# Mutations in a minibinder against a thioesterase domain-containing protein

Target sequence: MSPSETAPPDPAALLAAMPFAARLGVELHEAAPDRTVGSLPWSPEACTAGGVLHGGALMALADSVGAVCAYLNLPQGARTSTVESKTNFLRPVTSGRVHATARPLHVGGTLVVVQTDLRDDKDRLVGQTTQTQIVLAARSGAAG

Starting sequence of the 64-residue binder: SLYEELKSRGRRRVLYYRKGDKMIAYDAFEKDGEMIIARYEFSDEEEYEEFKRIVRKIIEEQRR

Predicted complex (target, then binder):
């Protein structure tokens, strides 16, 4: 029996399905079609020179949170892959946590575009990511 | 109250999605070292939005 035919979405499985993000310390707090929220702690191991959180770590946080947001906007059974992602780094992060909030900018049959704001513990914008996800049909669950 | 019940839960992850005319929420939280998943289903949009609003408020309060 196929799990995808009879099982409801499993939030633990959805949240755990990103082992690289989990290894970095990314946490998901909310996953919804209109808003997905995650965070990543500053750590000395995740820094560039000078104690600033690595831009790649910020990109990984945004990519993970944005992909979940996009996934929740797909037709039943569809899949998605990232086509493009661009991050502007607007303020250094030297302590605390970075909080990611992803929202859809566009949801179409072929593309989903998600924008993710990255903010520090003082709610200051430290970066912003826009990513384009292609919508790929599944074998039997194409249209919803 | 619903707020007090939901606030009493520890570290959480929340998933929301729609399936047909139903709105579904899963609240996954840790209790005694185990991950517990509470499932809610709504047919009334107002109830669903109120639930979401309450949980989002709690998450904002716990964001530190």
């Amino acid at each position: 029996m196929s799990p995808s035919e009879t099982a409801p979405p499993d939030p633990a499985a959805l949240l755990a399905a990103m082992p690289f993000a989990a290894r970095l310390g990314v946490e998901l707090h909310e996953a919804a079609p209109d808003r997905t929220v995650g965070s990543l702690p500053w750590s000395p191991e995740a820094c560039t020179a000078g104690g600033v959180l690595h831009g790649g770590a910020l990109m990984a946080l945004a990519d993970s949170v944005g992909a979940v947001c996009a996934y929740l906007n797909l037709p039943q059974g569809a899949r998605t892959s990232t086509v493009e992602s661009k991050t502007n780094f607007l303020r250094p992060v030297t302590s605390g946590r970075v909080h990611a909030t992803a929202r859809p900018l566009h949801v179409g049959g072929t593309l989903v575009v998600v924008q993710t704001d990255l903010r520090d513990d003082k709610d200051r914008l430290v970066g912003q990511t826009t990513q384009t996800q292609i919508v790929l049909a599944a074998r039997s669950g194409a249209a919803g | 109250s619903l707020y007090e019940e939901l606030k009493s839960r520890g570290r959480r992850r929340v998933l929301y999605y729609r399936k047909g005319d139903k709105m579904i929420a899963y609240d996954a939280f840790e209790k005694d070292g185990e991950m517990i998943i509470a499932r809610y289903e709504f047919s009334d949009e107002e109830e669903y939005e109120e639930f979401k609003r309450i949980v989002r408020k709690i998450i904002e309060e716990q964001r530190r």

The site centres on a target strand running from Leu28 to Ala32, which pairs with the binder's first strand through backbone hydrogen bonds. On one side lies a largely nonpolar patch formed by target Pro11, Leu14, Leu15 and Leu72. On the other, the binder's second helix meets target Glu30, Asp34 and Arg35.

All structures and effects described here are computed, and none has been confirmed by experiment. Each trial mutates the parent sequence, meaning the best design so far, and is compared with it.

## Trial 1: Y16M and R63H

Binder Tyr16, in the first strand, packs against target Glu30 and Ala32 and shares a backbone hydrogen bond with Ala31. Binder Arg63, in the tail, hydrogen-bonds to target His99.

The variant scores above the starting design and becomes the parent sequence. Met16 preserves the tyrosine's contacts, while His63 bonds to target His29 instead. Flexible methionine may fit the strand surface more easily, but the two effects cannot be separated.

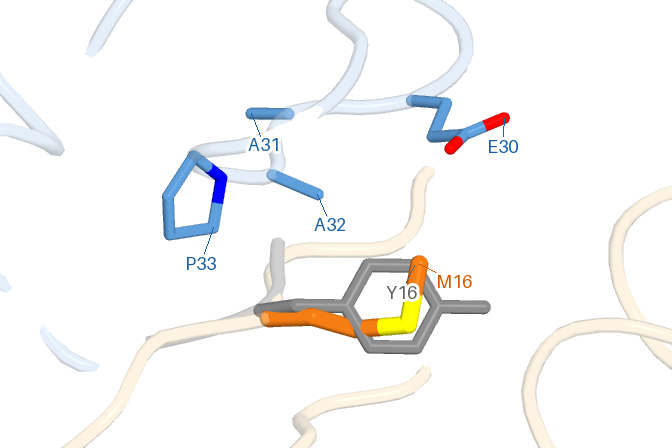
Y16M beside target Glu30, Ala31 and Ala32, with the old side chain in gray, the new in orange and target residues in blue. Throughout, dashed lines are the polar contacts of just the one model drawn; a bond that most other predictions lack is treated as absent in the text.

## Trial 2: V14F and M16I

Binder Val14 makes backbone hydrogen bonds with target His29 and Ala31, and Met16 rests on Glu30 and Ala32.

Predicted binding is far worse, and the model cannot place the binder reliably. An added ring or a branch near the backbone could disturb the strand pairing.

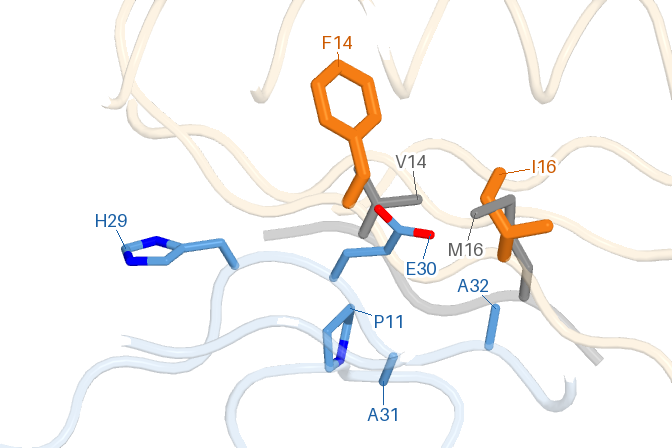
V14F and M16I overlaid on the earlier pose, beside target His29 to Ala32.

## Trial 3: I37V and R56P

Binder Ile37, in the third strand, only grazes target Pro9. Arg56, in the second helix, forms salt bridges with target Glu30 and Asp34, although it lies near the positive Arg35.

This pair scores far below the parent sequence, with no dependable binding mode. Proline is the likelier cause, since it removes the charge and tends to break helices.

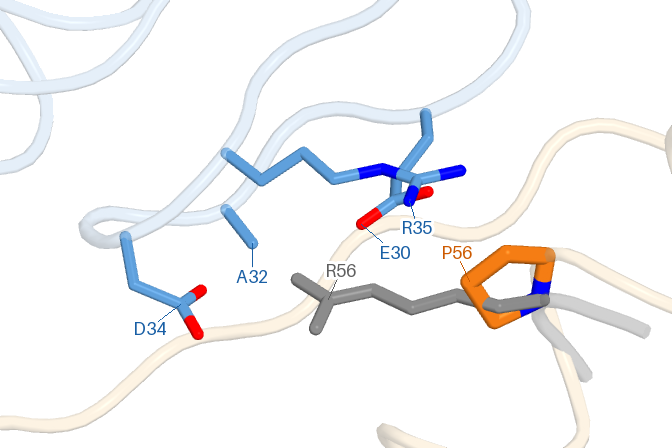
R56P overlaid on the earlier pose, near target Glu30, Asp34 and Arg35.

## Trial 4: V14T and L15T

Next to the strand-pairing Val14, binder Leu15 packs among target Pro9, Pro11, Ala31 and Leu72.

The variant is predicted to bind far worse, and its placement is uncertain. Threonine suits strands, but at position 15 it probably brings too short and polar a side chain to a hydrophobic patch.

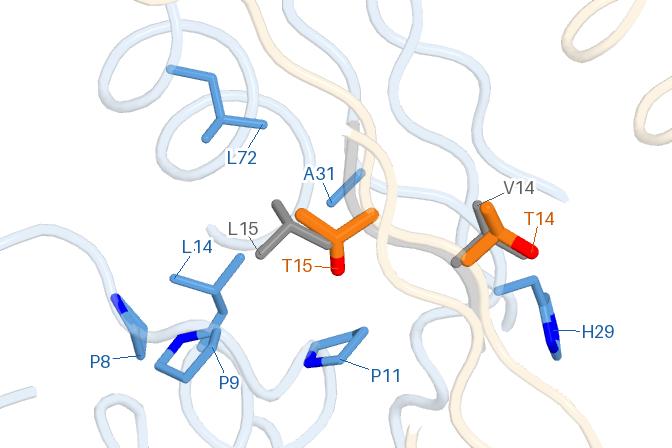
V14T and L15T overlaid on the earlier pose, near target Pro11, His29, Ala31 and Leu72.

## Trial 5: V14F and L15F

Phenylalanines replace binder Val14, which pairs with the target strand, and Leu15, which reaches target Leu72.

The score is essentially unchanged, and the parent sequence is retained. The pose shifts, however. Phe14 lies against target Pro11, Leu14, Leu15 and Leu28, while Phe15 takes over the backbone bonds to His29 and Ala31. The strand appears to slip by one residue, trading one packing arrangement for a comparable one.

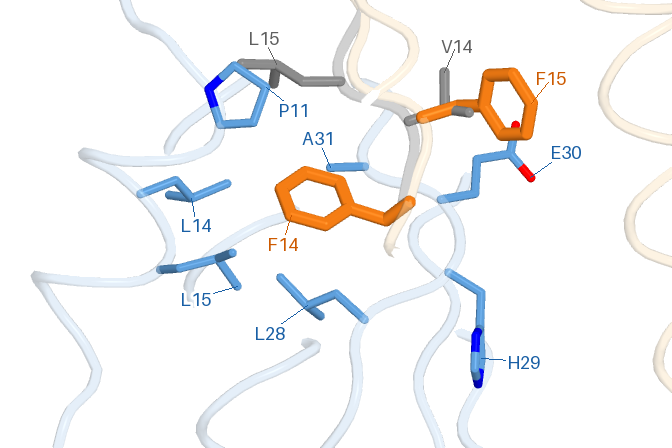
V14F and L15F near target Pro11, Leu28, His29 and Ala31, with the old binder overlaid on the new pose.

## Trial 6: R11N and L15F

Binder Arg11 is a loop residue without persistent target contacts, whereas Leu15 sits in the nonpolar patch.

Together the mutations score below the parent sequence. Asn11 also stays clear of the target. Phe15 keeps target Pro11 and Ala31 and gains Leu14, but loses Pro9 and Leu72, and binder His63 loses its hydrogen bond. The flat ring may fit less well than leucine, though R11N could contribute.

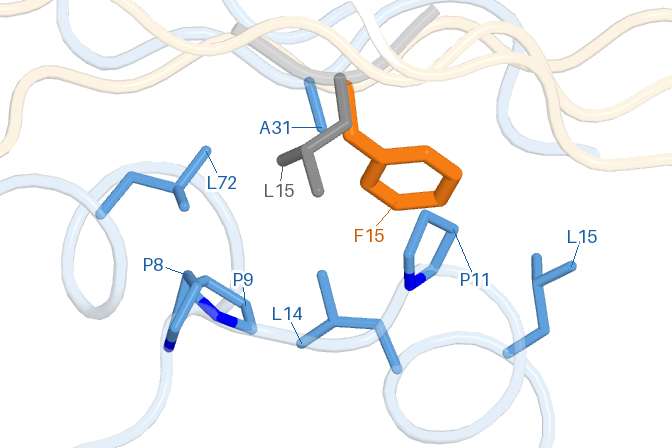
L15F among target Pro9, Pro11, Leu14, Ala31 and Leu72.

## Trial 7: M16W and A28S

Binder Met16 covers target Glu30 and Ala32, while Ala28, in the second strand, brushes target Asp10.

The result falls far below the parent sequence and yields no reliable pose. Tryptophan may be awkward to accommodate here, but serine could also unsettle the binder's sheet.

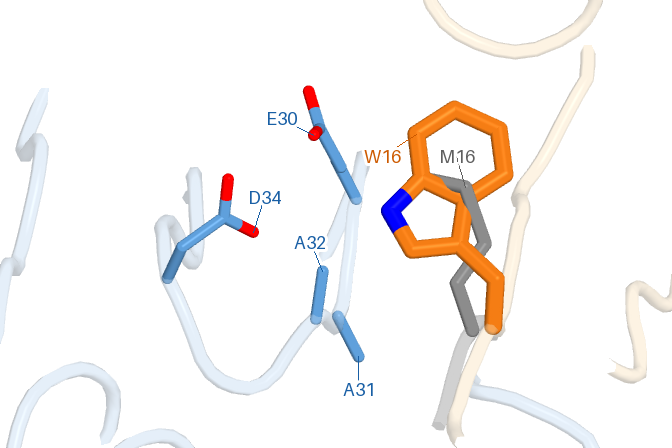
M16W beside target Glu30, Ala31, Ala32 and Asp34.

## Trial 8: R56G

This mutation removes the binder side chain that bridges target Glu30 and Asp34.

Binding is predicted to be far worse, with no well-defined complex. Arg56 therefore matters in its own right, probably through both its salt bridges and its helix propensity, which glycine lacks.

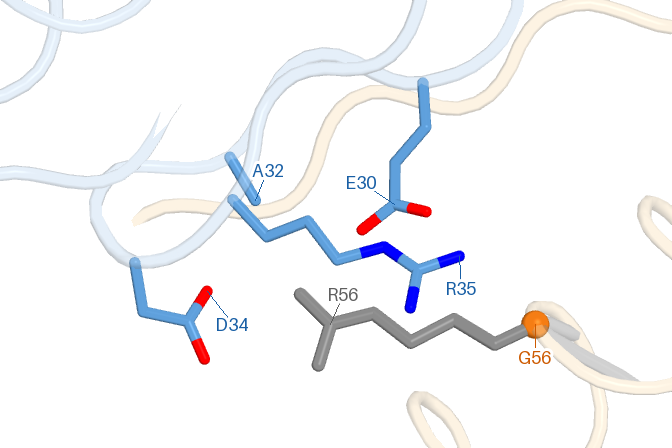
R56G overlaid on the earlier pose, near target Glu30, Asp34 and Arg35.

## Trial 9: M16T

Threonine replaces binder Met16, the residue lying across target Glu30 and Ala32.

On its own, this mutation scores far below the parent sequence and leaves the pose unresolved. A short, polar side chain probably cannot cover the surface that methionine and tyrosine both reach.

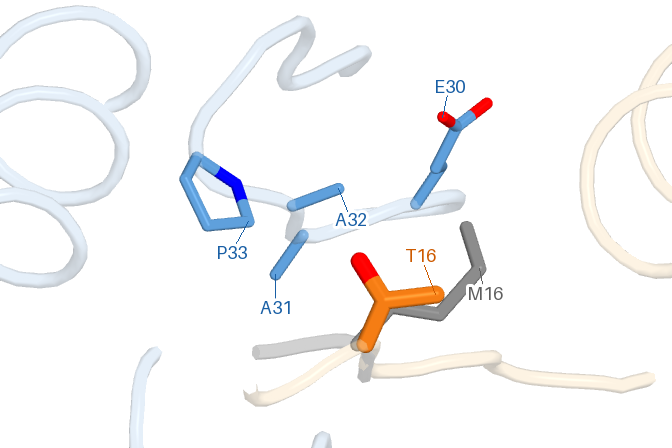
M16T overlaid on the earlier pose, beside target Glu30 to Pro33.

## Trial 10: M16F and I37L

Binder Met16 packs on the target strand, and Ile37 lies at the margin of target Pro9.

The pair is predicted to bind far worse and cannot be positioned with confidence. The contacts do not explain this: the similar tyrosine was accommodated at position 16, and I37L may share responsibility.

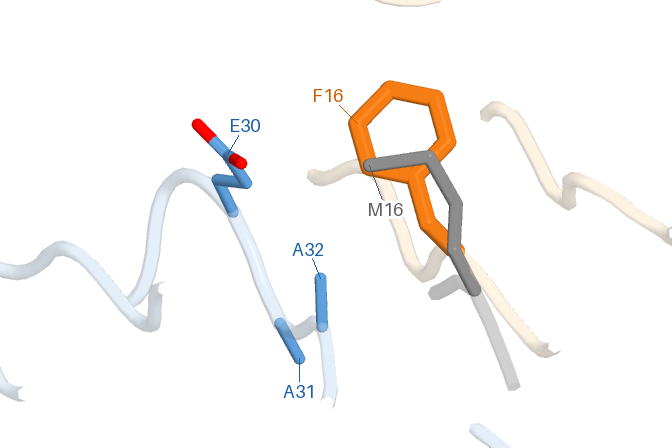
M16F beside target Glu30, Ala31 and Ala32.

## Trial 11: H63R and R64N

In the binder's tail, His63 hydrogen-bonds to target His29, while Arg64 has no lasting contact.

The variant scores above the parent sequence, and both mutations are carried forward. The restored Arg63 packs against target His99, bonds to the backbone of Asp120 and forms a salt bridge with Asp123. Binder Tyr26 also gains target Pro8. Arginine's reach and charge plausibly suit this acidic loop, although Asn64, which makes no steady contact, may help indirectly.

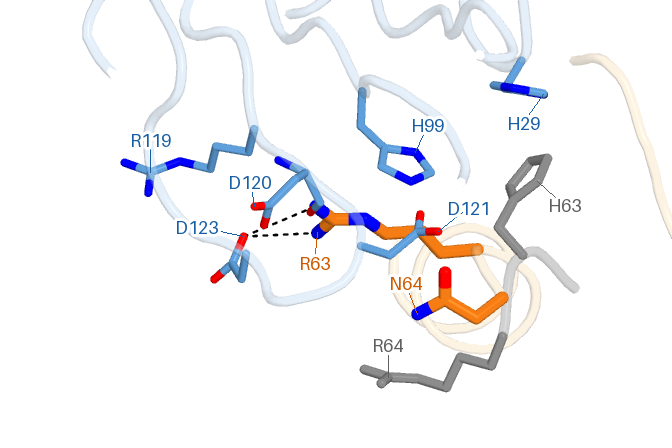
H63R and R64N near target His29, His99, Asp120 and Asp123.

## Trial 12: M16Q

Glutamine offers roughly the length of binder Met16, which packs on target Glu30 and Ala32, but ends in a polar amide.

It scores far below the parent sequence, without a trustworthy pose. Length alone thus seems insufficient, and the position probably needs nonpolar surface as well.

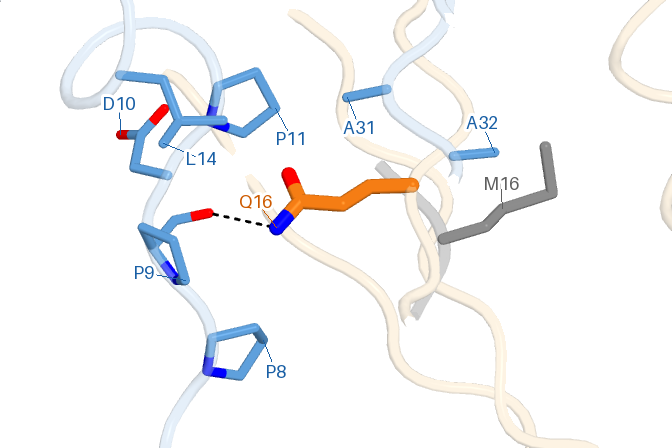
M16Q with target Pro11, Leu14, Ala31 and Ala32.

## Trial 13: R13L

Binder Arg13, in the first strand, packs only against target Pro11 in the parent sequence.

The mutant is predicted to bind better and becomes the new parent sequence. Leu13 keeps Pro11 and adds target Leu15, Leu28, His29 and Glu30, while neighbouring binder residues adjust around target Pro8 to Asp10. A compact hydrophobic side chain probably suits this leucine-lined surface better than a charged one.

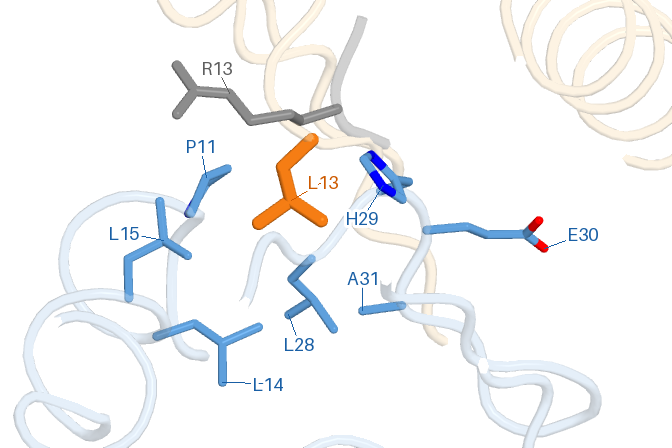
R13L among target Pro11, Leu15, Leu28, His29 and Glu30.

## Trial 14: M35Y

Binder Met35, in the third strand, touches target Ala12.

The variant scores about level with the parent sequence and is not adopted. Tyr35 makes no persistent target contact, suggesting that this peripheral packing contributes little.

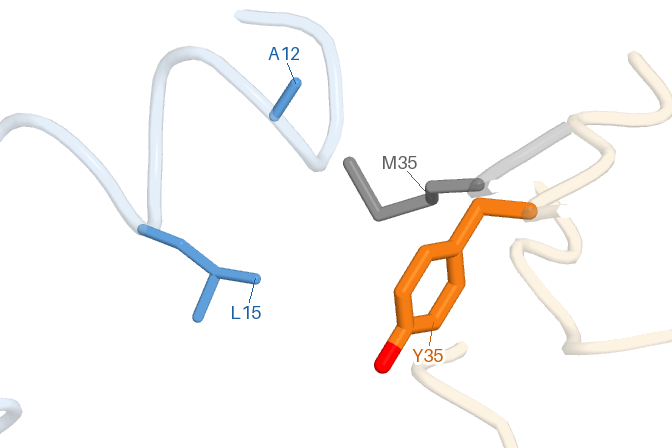
M35Y near target Ala12 and Leu15.

## Trial 15: L13W and I59T

Binder Leu13 nestles against target Pro11, Leu15 and Leu28, while Ile59, in the second helix, lightly touches His29 and Glu30.

Predicted binding is far worse. Trp13 gains target Leu14 but loses Leu15 and Glu30, and Thr59 merely skims Glu30. The indole may be too bulky, or threonine may weaken the binder's helix.

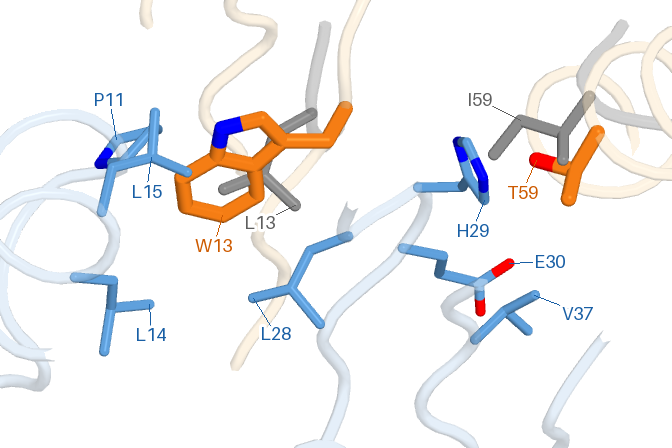
L13W and I59T near target Pro11, Leu15, Leu28, His29 and Glu30.

## Trial 16: A28L and K52R

Binder Ala28 now packs against target Pro11, and Lys52, in the second helix, forms a salt bridge with target Asp34.

The combination scores below the parent sequence. Both interactions survive, while binder Leu15 gains target Pro9 and Met35 loses Ala12. Leucine may crowd the patch, but these small changes do not clearly explain the decline.

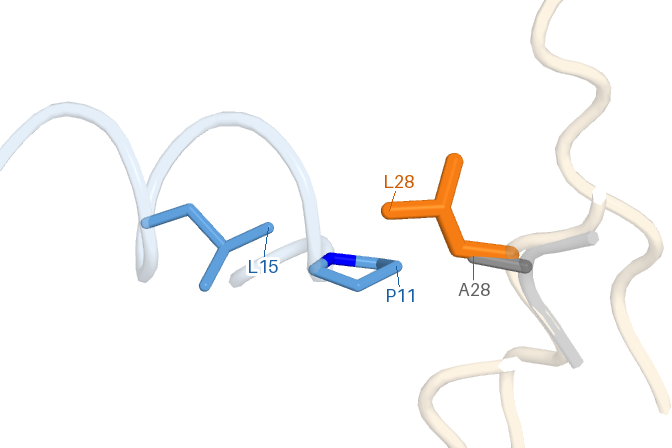
A28L beside target Pro11 and Leu15.

## The final design

The best design comes from trial 13 and carries R13L, Y16M and R64N. It scores far above the starting design, and its interface is predicted with confidence.

Final sequence: SLYEELKSRGRRLVLMYRKGDKMIAYDAFEKDGEMIIARYEFSDEEEYEEFKRIVRKIIEEQRN

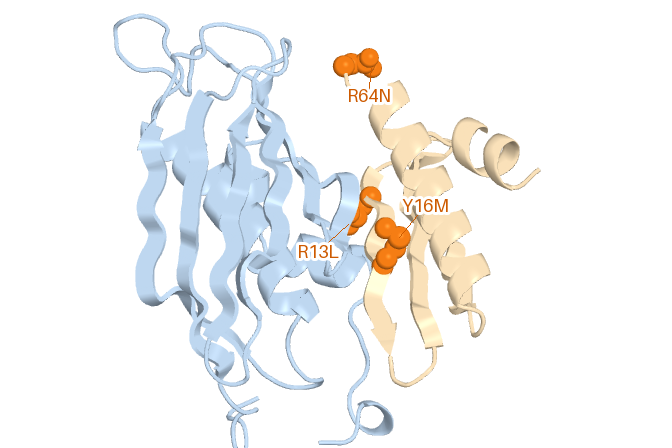
The final complex, with the target in pale blue, the binder in pale orange and side chains that differ from the start as orange spheres.

## What the target wants from a binder

The predictions favor a binder strand whose positions 14 and 16 pair with the backbone of target His29 and Ala31. Leucines at binder positions 13 and 15 suit the nonpolar patch around target Pro11, and methionine at 16 suits the surface of Glu30 and Ala32. Positive side chains complete the interface: binder Lys52 meets target Asp34, Arg56 bridges Glu30 and Asp34, and Arg63 reaches Asp123. Position 35 appears more permissive.

The clearest substitutions to avoid are threonine or glutamine at position 16 and glycine at 56, each strongly unfavorable alone in the predictions. Proline at 56, threonines at 14 and 15, and larger side chains at 13, 15, 16 or 28 also warrant caution, although they were tested only in pairs. Paired phenylalanines at 14 and 15 are tolerated in a shifted pose, but bring no predicted gain.